An exposed β-sheet poses an awkward chemical problem: nonpolar side chains lie among charged ones, and a binder that covers the former must also accommodate the latter. The target here was RatA, the ribosome-associated toxin of the RatAB toxin-antitoxin module of Gammaproteobacteria, and the site spanned several strands, adjoining loops and part of a helix. Every structure and binding outcome described here was computed rather than measured.

Target sequence: MNILKRSALVPYTSRQMFELVNGIEDYPRFLPWCHSSKIISRTEEEVVAELEINWKGIHKSFTTRNRLYPYERMTIELINGPLKHMEGIWQFQPLDTHACKVLLDLEFEFAGGFIDRLFQPVFQHIANTLVDAFCKRATELYGHE

Starting minibinder, 63 residues: SPPLLPDGSGRKLAAIAKTRQELLDGSAATAQDPLDGPDAMTPEEYRRRVEEALRFLDRIEAN

A model of the two together, with the target as the first chain:
């Protein structure tokens, strides 16, 4: 079982960061590892989406179910993909009128075998950089430099 | 129900204090290196992120 806990402090509201993370349709625009994203279903409480990774010679798809609690948190559950298990939670905690703390807690387990050795470093990189990638995107969308 | 705006100050200060405590005692997820490997955070990068986060908290606390 692998566990990742990352956080960042941003000069944006919890709503802004929640909406950015929930904008799964836009992921291919700014996540280098994400070739495509498709919304399979979307309700007020749940998003089911498929992400295609095409990066460093890895071509894999993930289907996730995200449960939405606007604008404070969302959970992530792997429905299908190249992992034995993955769950997570995004949290968006207000610190000020225009500032929040963004947290990602992720638990995952690789499927094992030799194929897992090729995929493992790619997924670890994606997981390690995810919060920073969204913070960088937030500056592009909401910041004025 | 009490007015919403004045109550925000107390929650803001409490959230800032908790986050500062976590940064100072090394338990903040911002400062943690949760995975070993090529992306593992160096001690210098960890220190920079903690210092940057503490400065951010100072700025928002000062209003």
């Amino acid at each position: 079982m692998n566990i990742l806990k990352r956080s960042a402090l941003v000069p944006y509201t919890s709503r802004q960061m929640f909406e950015l993370v929930n904008g799964i349709e836009d992921y291919p625009r700014f996540l280098p590892w994400c070739h495509s994203s498709k919304i399979i279903s979307r309700t007020e409480e749940e998003v089911v989406a498929e992400l295609e990774i095409n990066w460093k010679g890895i071509h894999k798809s993930f289907t996730t179910r995200n449960r939405l609690y606007p604008y404070e948190r969302m959970t992530i559950e792997l429905i299908n993909g190249p992992l034995k298990h993955m769950e997570g939670i995004w949290q968006f905690q207000p610190l000020d009128t225009h500032a929040c703390k963004v947290l990602l807690d992720l638990e995952f387990e690789f499927a094992g075998g030799f194929i897992d050795r090729l995929f493992q470093p790619v997924f670890q990189h994606i997981a390690n950089t995810l919060v920073d990638a969204f913070c960088k995107r937030a500056t592009e969308l909401y910041g004025h430099e | 129900s009490p007015p919403l705006l004045p109550d925000g100050s107390g929650r803001k200060l409490a959230a800032i204090a908790k986050t500062r405590q976590e940064l100072l005692d090394g338990s903040a997820a911002t400062a943690q290196d949760p995975l070993d490997g090529p992306d593992a955070m160096t001690p210098e990068e960890y220190r920079r992120r903690v210092e940057e986060a503490l400065r951010f908290l100072d700025r928002i606390e000062a209003n």

Each candidate was made from the running best and compared with it. The first carried A15->L in the binder's first helix, where alanine only grazed target P94 and L95. Following this substitution, the target was predicted to be bound better than by the starting design. Leucine packed against target Q93 and L95, so its longer nonpolar side chain probably filled space that a methyl group could not reach. L15 was carried forward.

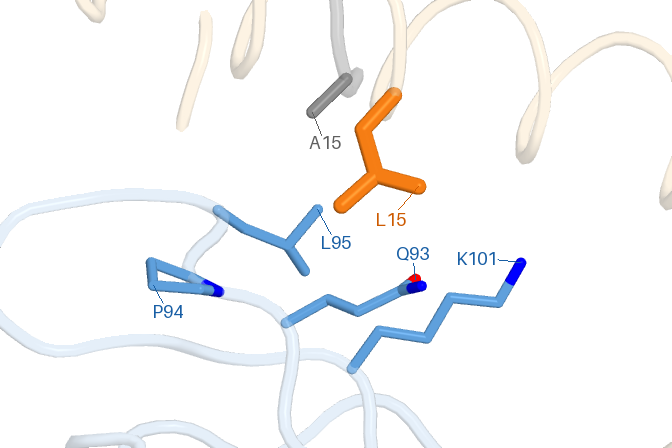
A15->L beside target Q93, P94, L95 and K101, with the old side chain gray, the new one orange and target residues blue. Here and below, any dashes link polar atoms that lie close in one sampled model; some don't hold up in repeat predictions, and the text doesn't count them.

The next candidate combined E22->G and D33->Y. Binder E22, in the first helix, formed a salt bridge with target K101, while the loop residue D33 rested against target L4 and R6. Relative to the running best, predicted binding deteriorated sharply, and no reliable pose emerged. Glycine removed a charge and tends to destabilize helices, while tyrosine added bulk to the loop. Either could have been responsible.

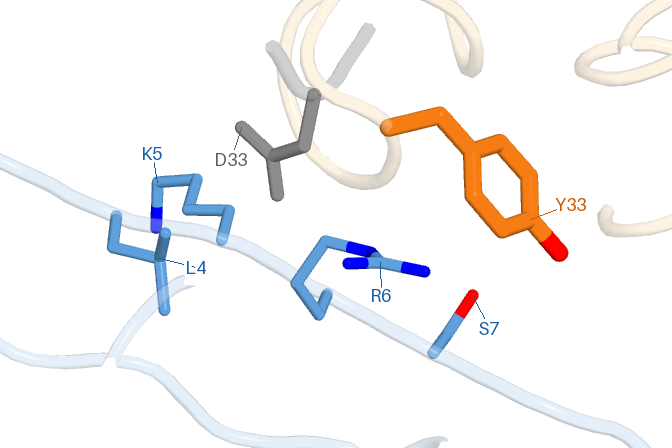
D33->Y, laid onto the earlier pose, beside target L4, K5, R6 and S7.

F56->V altered the binder's second helix, where phenylalanine lay against target L9, V10, P11 and A99. In this variant, the modelled hold on the target was far weaker, and the binder could not be placed with confidence. Valine is also hydrophobic, but it was probably too short to cover the patch spanned by the aromatic ring.

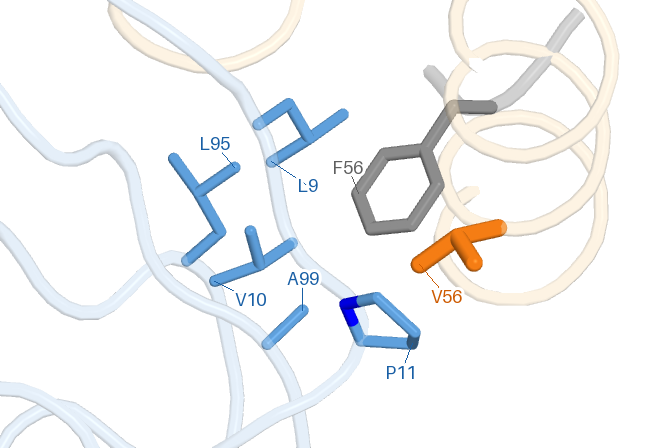
F56->V beside target L9, V10, P11, L95 and A99.

K12->N replaced a binder loop lysine that leaned on target P94 and L95. The predicted outcome was a gain of affinity. N12 still touched L95 and now shared a backbone-to-backbone hydrogen bond with it. Binder R11 also met target D96, while binder I60 lost contact with target A99. Since the new bond joined main-chain atoms, asparagine probably helped indirectly, by favoring a loop shape that aligned with the target strand. N12 joined L15 in the running best.

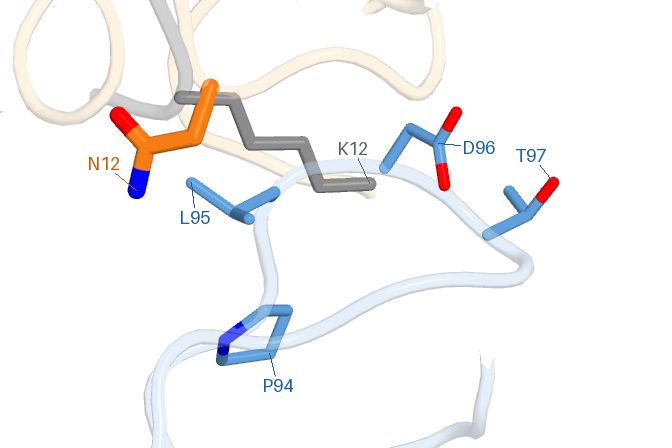
K12->N beside target P94, L95, D96 and T97.

N12->M then exchanged that asparagine, with its packing and backbone bond to target L95, for a flexible nonpolar residue. This candidate was expected to be a far poorer binder than the running best, and it had no dependable pose. Added hydrophobicity apparently could not replace the local geometry that asparagine supported.

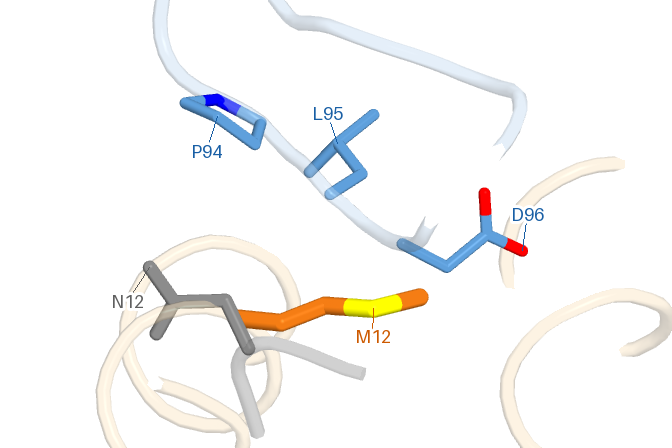
N12->M, laid onto the earlier pose, beside target P94, L95 and D96.

T19->L changed a threonine in the binder's first helix that touched target L9 and K101 and was hydrogen-bonded to the latter. The variant was modelled as a much worse binder than the running best. Leucine stayed against K101 but lost both the hydrogen bond and the L9 contact, while binder Q32 picked up target K5. Threonine offers a hydroxyl and a methyl group in little space, which may suit a spot between a lysine and a leucine.

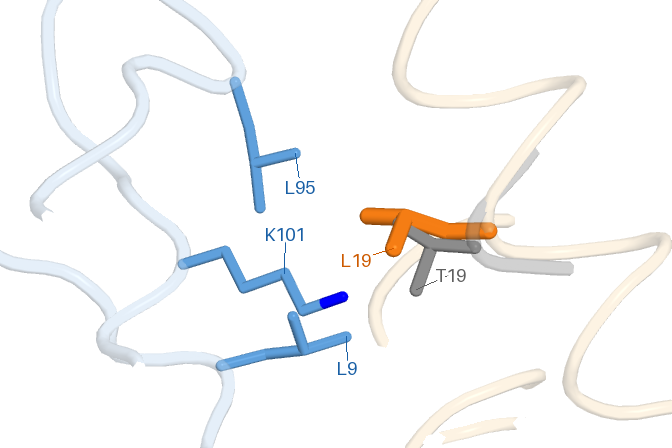
T19->L beside target L9, L95 and K101.

N12->Y put an aromatic ring where the binder's backbone paired with target L95. With this substitution, the target was predicted to be bound far less well than by the running best. No trustworthy arrangement of the complex was found. The ring may have crowded the strand or changed the loop's preferred shape.

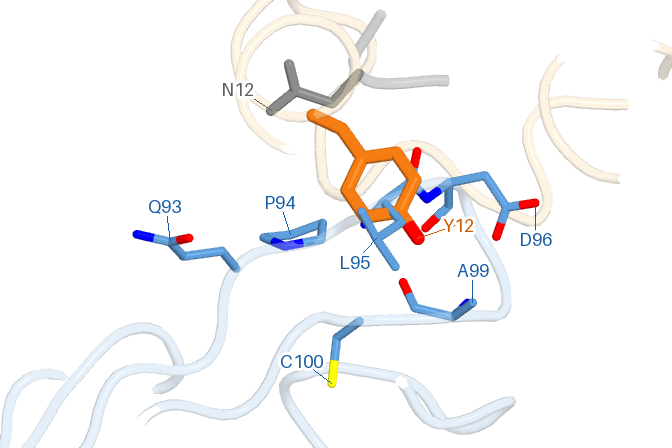
N12->Y, laid onto the earlier pose, beside target Q93 to D96, A99 and C100.

G10->P replaced a binder loop glycine whose backbone was hydrogen-bonded to that of target T97. Predicted binding persisted about unchanged. Proline, which has no amide hydrogen and restricts the backbone, lost that bond and only brushed target D96 and T97. Binder P3 and L5 settled against T97, perhaps compensating. The running best kept G10.

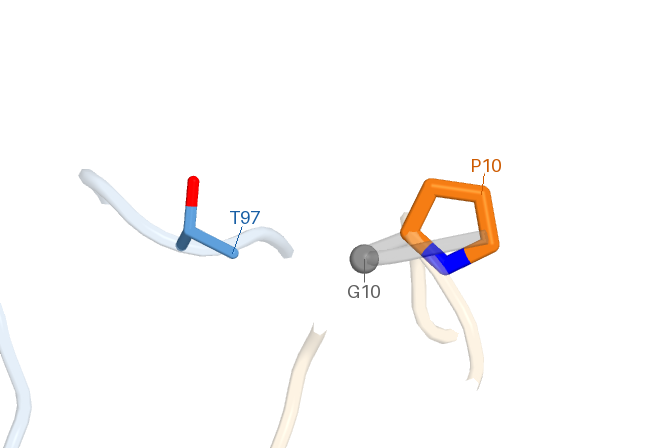
G10->P beside target T97.

D33->L and D39->L together made two acidic loop positions nonpolar. In the running best, binder D33 no longer had a consistent target partner, whereas D39 packed against and hydrogen-bonded to H125 and N128 of the target helix. The binder's computed hold was essentially unchanged. L33 lay against target R6, L39 kept only the packing with H125, and binder R11 left target D96. New packing may have offset the lost hydrogen bonds, or those bonds may have been worth little in competition with water. Neither substitution was kept.

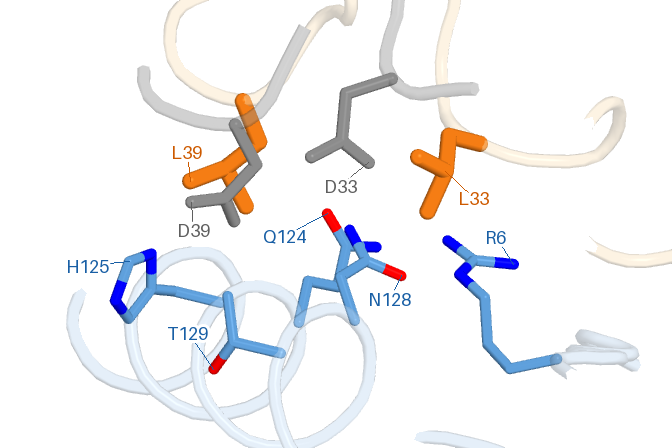
D33->L and D39->L with target R6, Q124, H125, N128 and T129.

E22->L replaced the binder glutamate that paired with target K101. The prediction was a large loss of affinity, with no settled pose. Leucine is comfortable in helices, so this single substitution pointed to the missing carboxylate, and hence the salt bridge, as the likely cause.

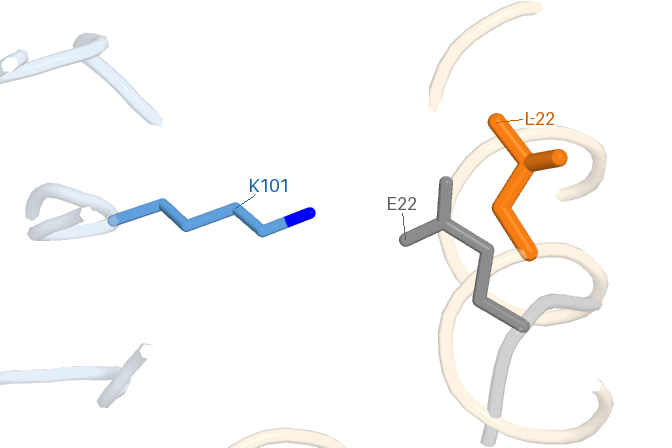
E22->L, laid onto the earlier pose, beside target K101.

I16->N and I60->Y changed one residue in each binder helix. I16 made only marginal contact with target L95, and I60 sat against L95 and D96. The pair was expected to give a far poorer binder than the running best, and its position on the target was uncertain. A polar residue at 16 or a larger one at 60 could have disturbed the packing around L95, but the effects could not be separated.

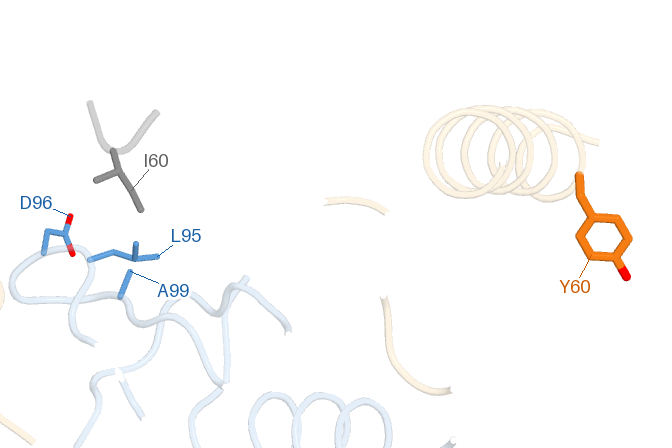
I60->Y, laid onto the earlier pose, beside target L95, D96 and A99.

E22->V and F56->L involved both the binder's salt bridge to target K101 and its ring over target L9, V10, P11 and A99. This variant was computed to be a much worse binder than the running best and yielded no convincing pose. Since replacing E22 alone had already been costly, the result could not show whether leucine was acceptable at 56.

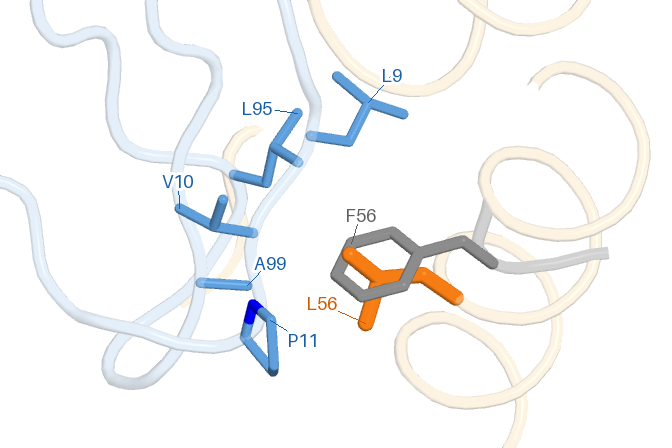
F56->L beside target L9, V10, P11, L95 and A99.

N12->V placed a β-branched residue at the binder's backbone link to target L95. After this substitution, the target was predicted to be bound far worse, again without a reliable pose. Valine is close to asparagine in size, so bulk alone could not explain the series at this position. Asparagine's tolerance of unusual backbone angles was a plausible reason, although the contacts did not explain why lysine had fared better than methionine.

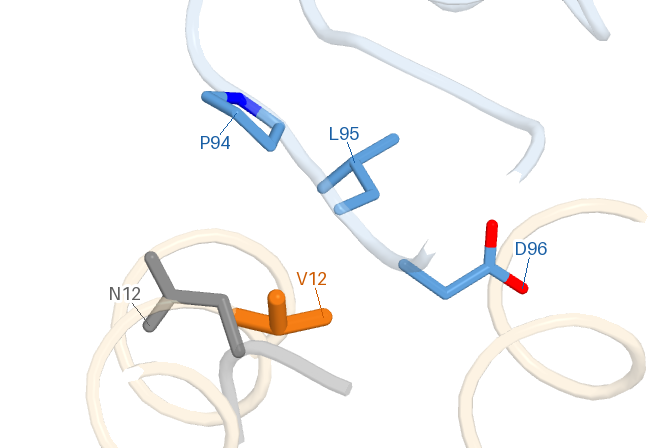
N12->V, laid onto the earlier pose, beside target P94, L95 and D96.

L5->D and T30->P both fell in binder loops. L5 had no persistent target contact, and T30 skimmed target K5, R6 and S7. Relative to the running best, modelled binding stayed about the same. D5 found no steady partner, P30 rested on target R6, and binder D39 lost its hydrogen bond and packing with target N128. Small gains and losses may have cancelled, and the pair was not carried forward.

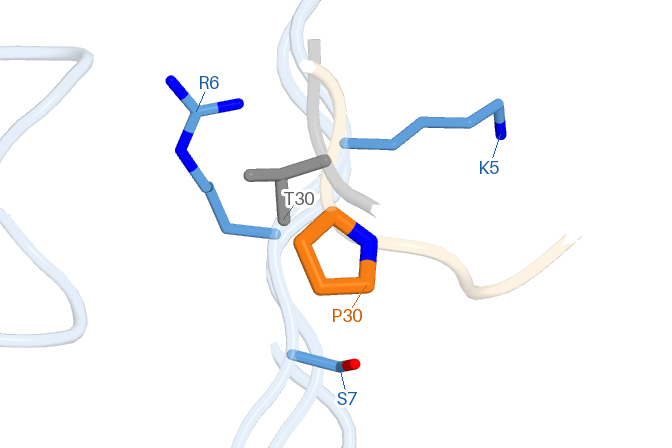
T30->P beside target K5, R6 and S7.

S27->T added a methyl group to a binder loop residue that made no regular contact with the target. The predicted hold was much as before. Threonine made no regular contact either, which probably explained the indifference, and S27 was retained.

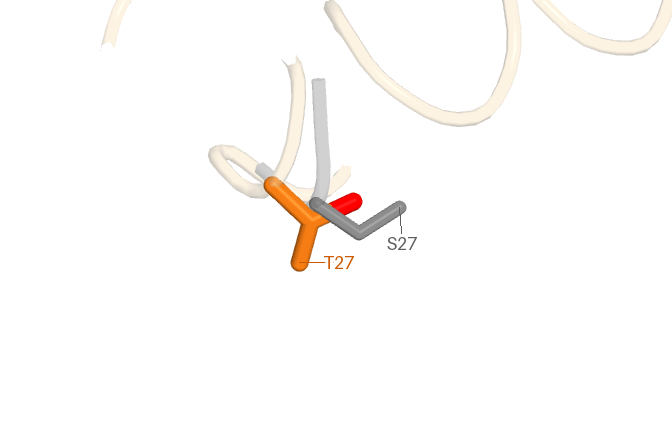
S27->T, with no target residue near enough to be drawn.

T19->E introduced a negative charge where the binder's threonine touched target L9 and hydrogen-bonded to K101. The computed outcome was a loss of affinity, though a milder one than with leucine. E19 packed against both residues and formed a salt bridge with K101, but binder E22 lost its own. The glutamates probably competed for one lysine, so the new bridge merely displaced the old while bringing like charges together. T19 stayed.

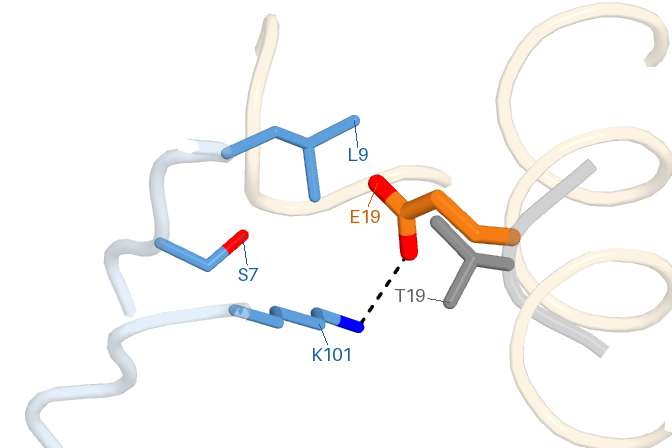
T19->E beside target S7, L9 and K101.

R11->E and I16->W changed a binder arginine lying against target D96 and an isoleucine just within reach of target L95. The candidate was predicted to be a far poorer binder than the running best, with no well-defined placement. Repulsion from D96 and crowding by tryptophan were both plausible, but neither was tested alone.

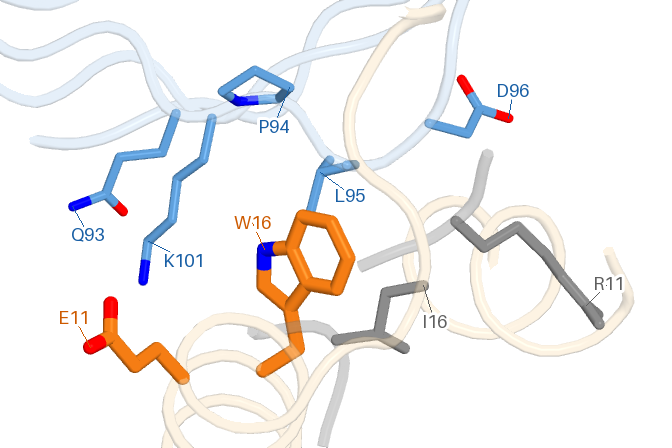
R11->E and I16->W, laid onto the earlier pose, beside target Q93 to D96 and K101.

L13->E and D33->G altered the binder's first helix and the long loop after it, at positions that both lacked steady target contacts. The variant was modelled as a far better binder than the running best. E13 still had no steady partner, and G33 only grazed target R6. Nearby, however, the backbone of binder A31 gained hydrogen bonds to target R6 and to the backbone of S7, while binder T19 lost its packing with K101 but kept the hydrogen bond. Glycine may have let the loop bend toward the strand, and glutamate may have suited the helix surface better than leucine, but neither could be credited alone. Both were kept.

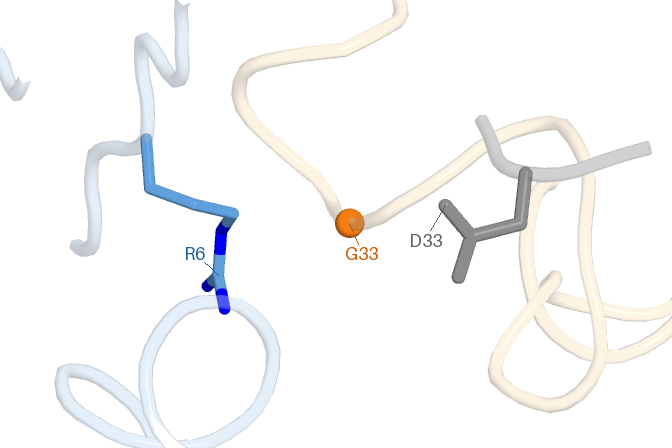
D33->G beside target R6, with the old binder laid onto the new pose.

That candidate was the overall best. It carried K12->N, L13->E, A15->L and D33->G, had a confidently modelled interface, and was predicted to bind far better than the start.

Final sequence: SPPLLPDGSGRNEALIAKTRQELLDGSAATAQGPLDGPDAMTPEEYRRRVEEALRFLDRIEAN

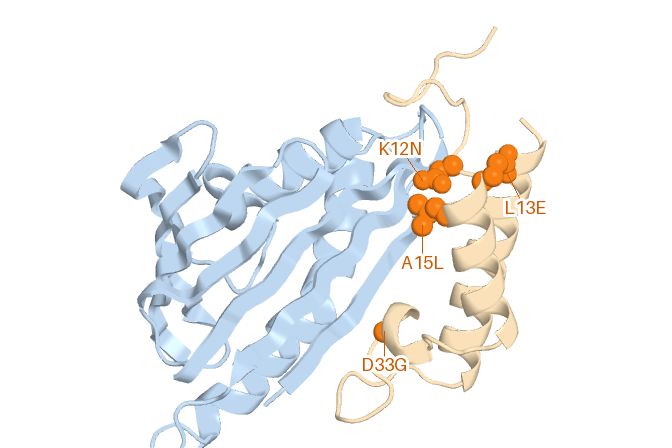
The whole final complex, with the target pale blue, the binder pale orange and the side chains that differ from the start as orange spheres.

Taken together, the predictions favored a binder that covered the sheet's nonpolar residues with its helices and met the target's backbone with its loops. The cover came from a large aromatic residue at binder 56 over target L9, V10, P11 and A99, and from leucine at 15 against target Q93 and L95. Binder L57 and I60 added packing, although their contributions were not isolated. Backbone bonds joined binder N12 to target L95 and binder A31 to target S7, with asparagine the best residue tried at 12 and the second link appearing when G33 and E13 came together. Around target K101, the predictions favored a small hydroxyl-bearing residue at binder 19 and a glutamate at 22. Binder D39 and R49 reached the target helix, the latter through a salt bridge with D132, but D39 appeared replaceable and R49 was never varied.

The substitutions to avoid, on these predictions, were shrinking binder F56 to valine, removing the charge at 22, putting leucine or a competing acid at 19, and placing a hydrophobic or aromatic side chain at 12.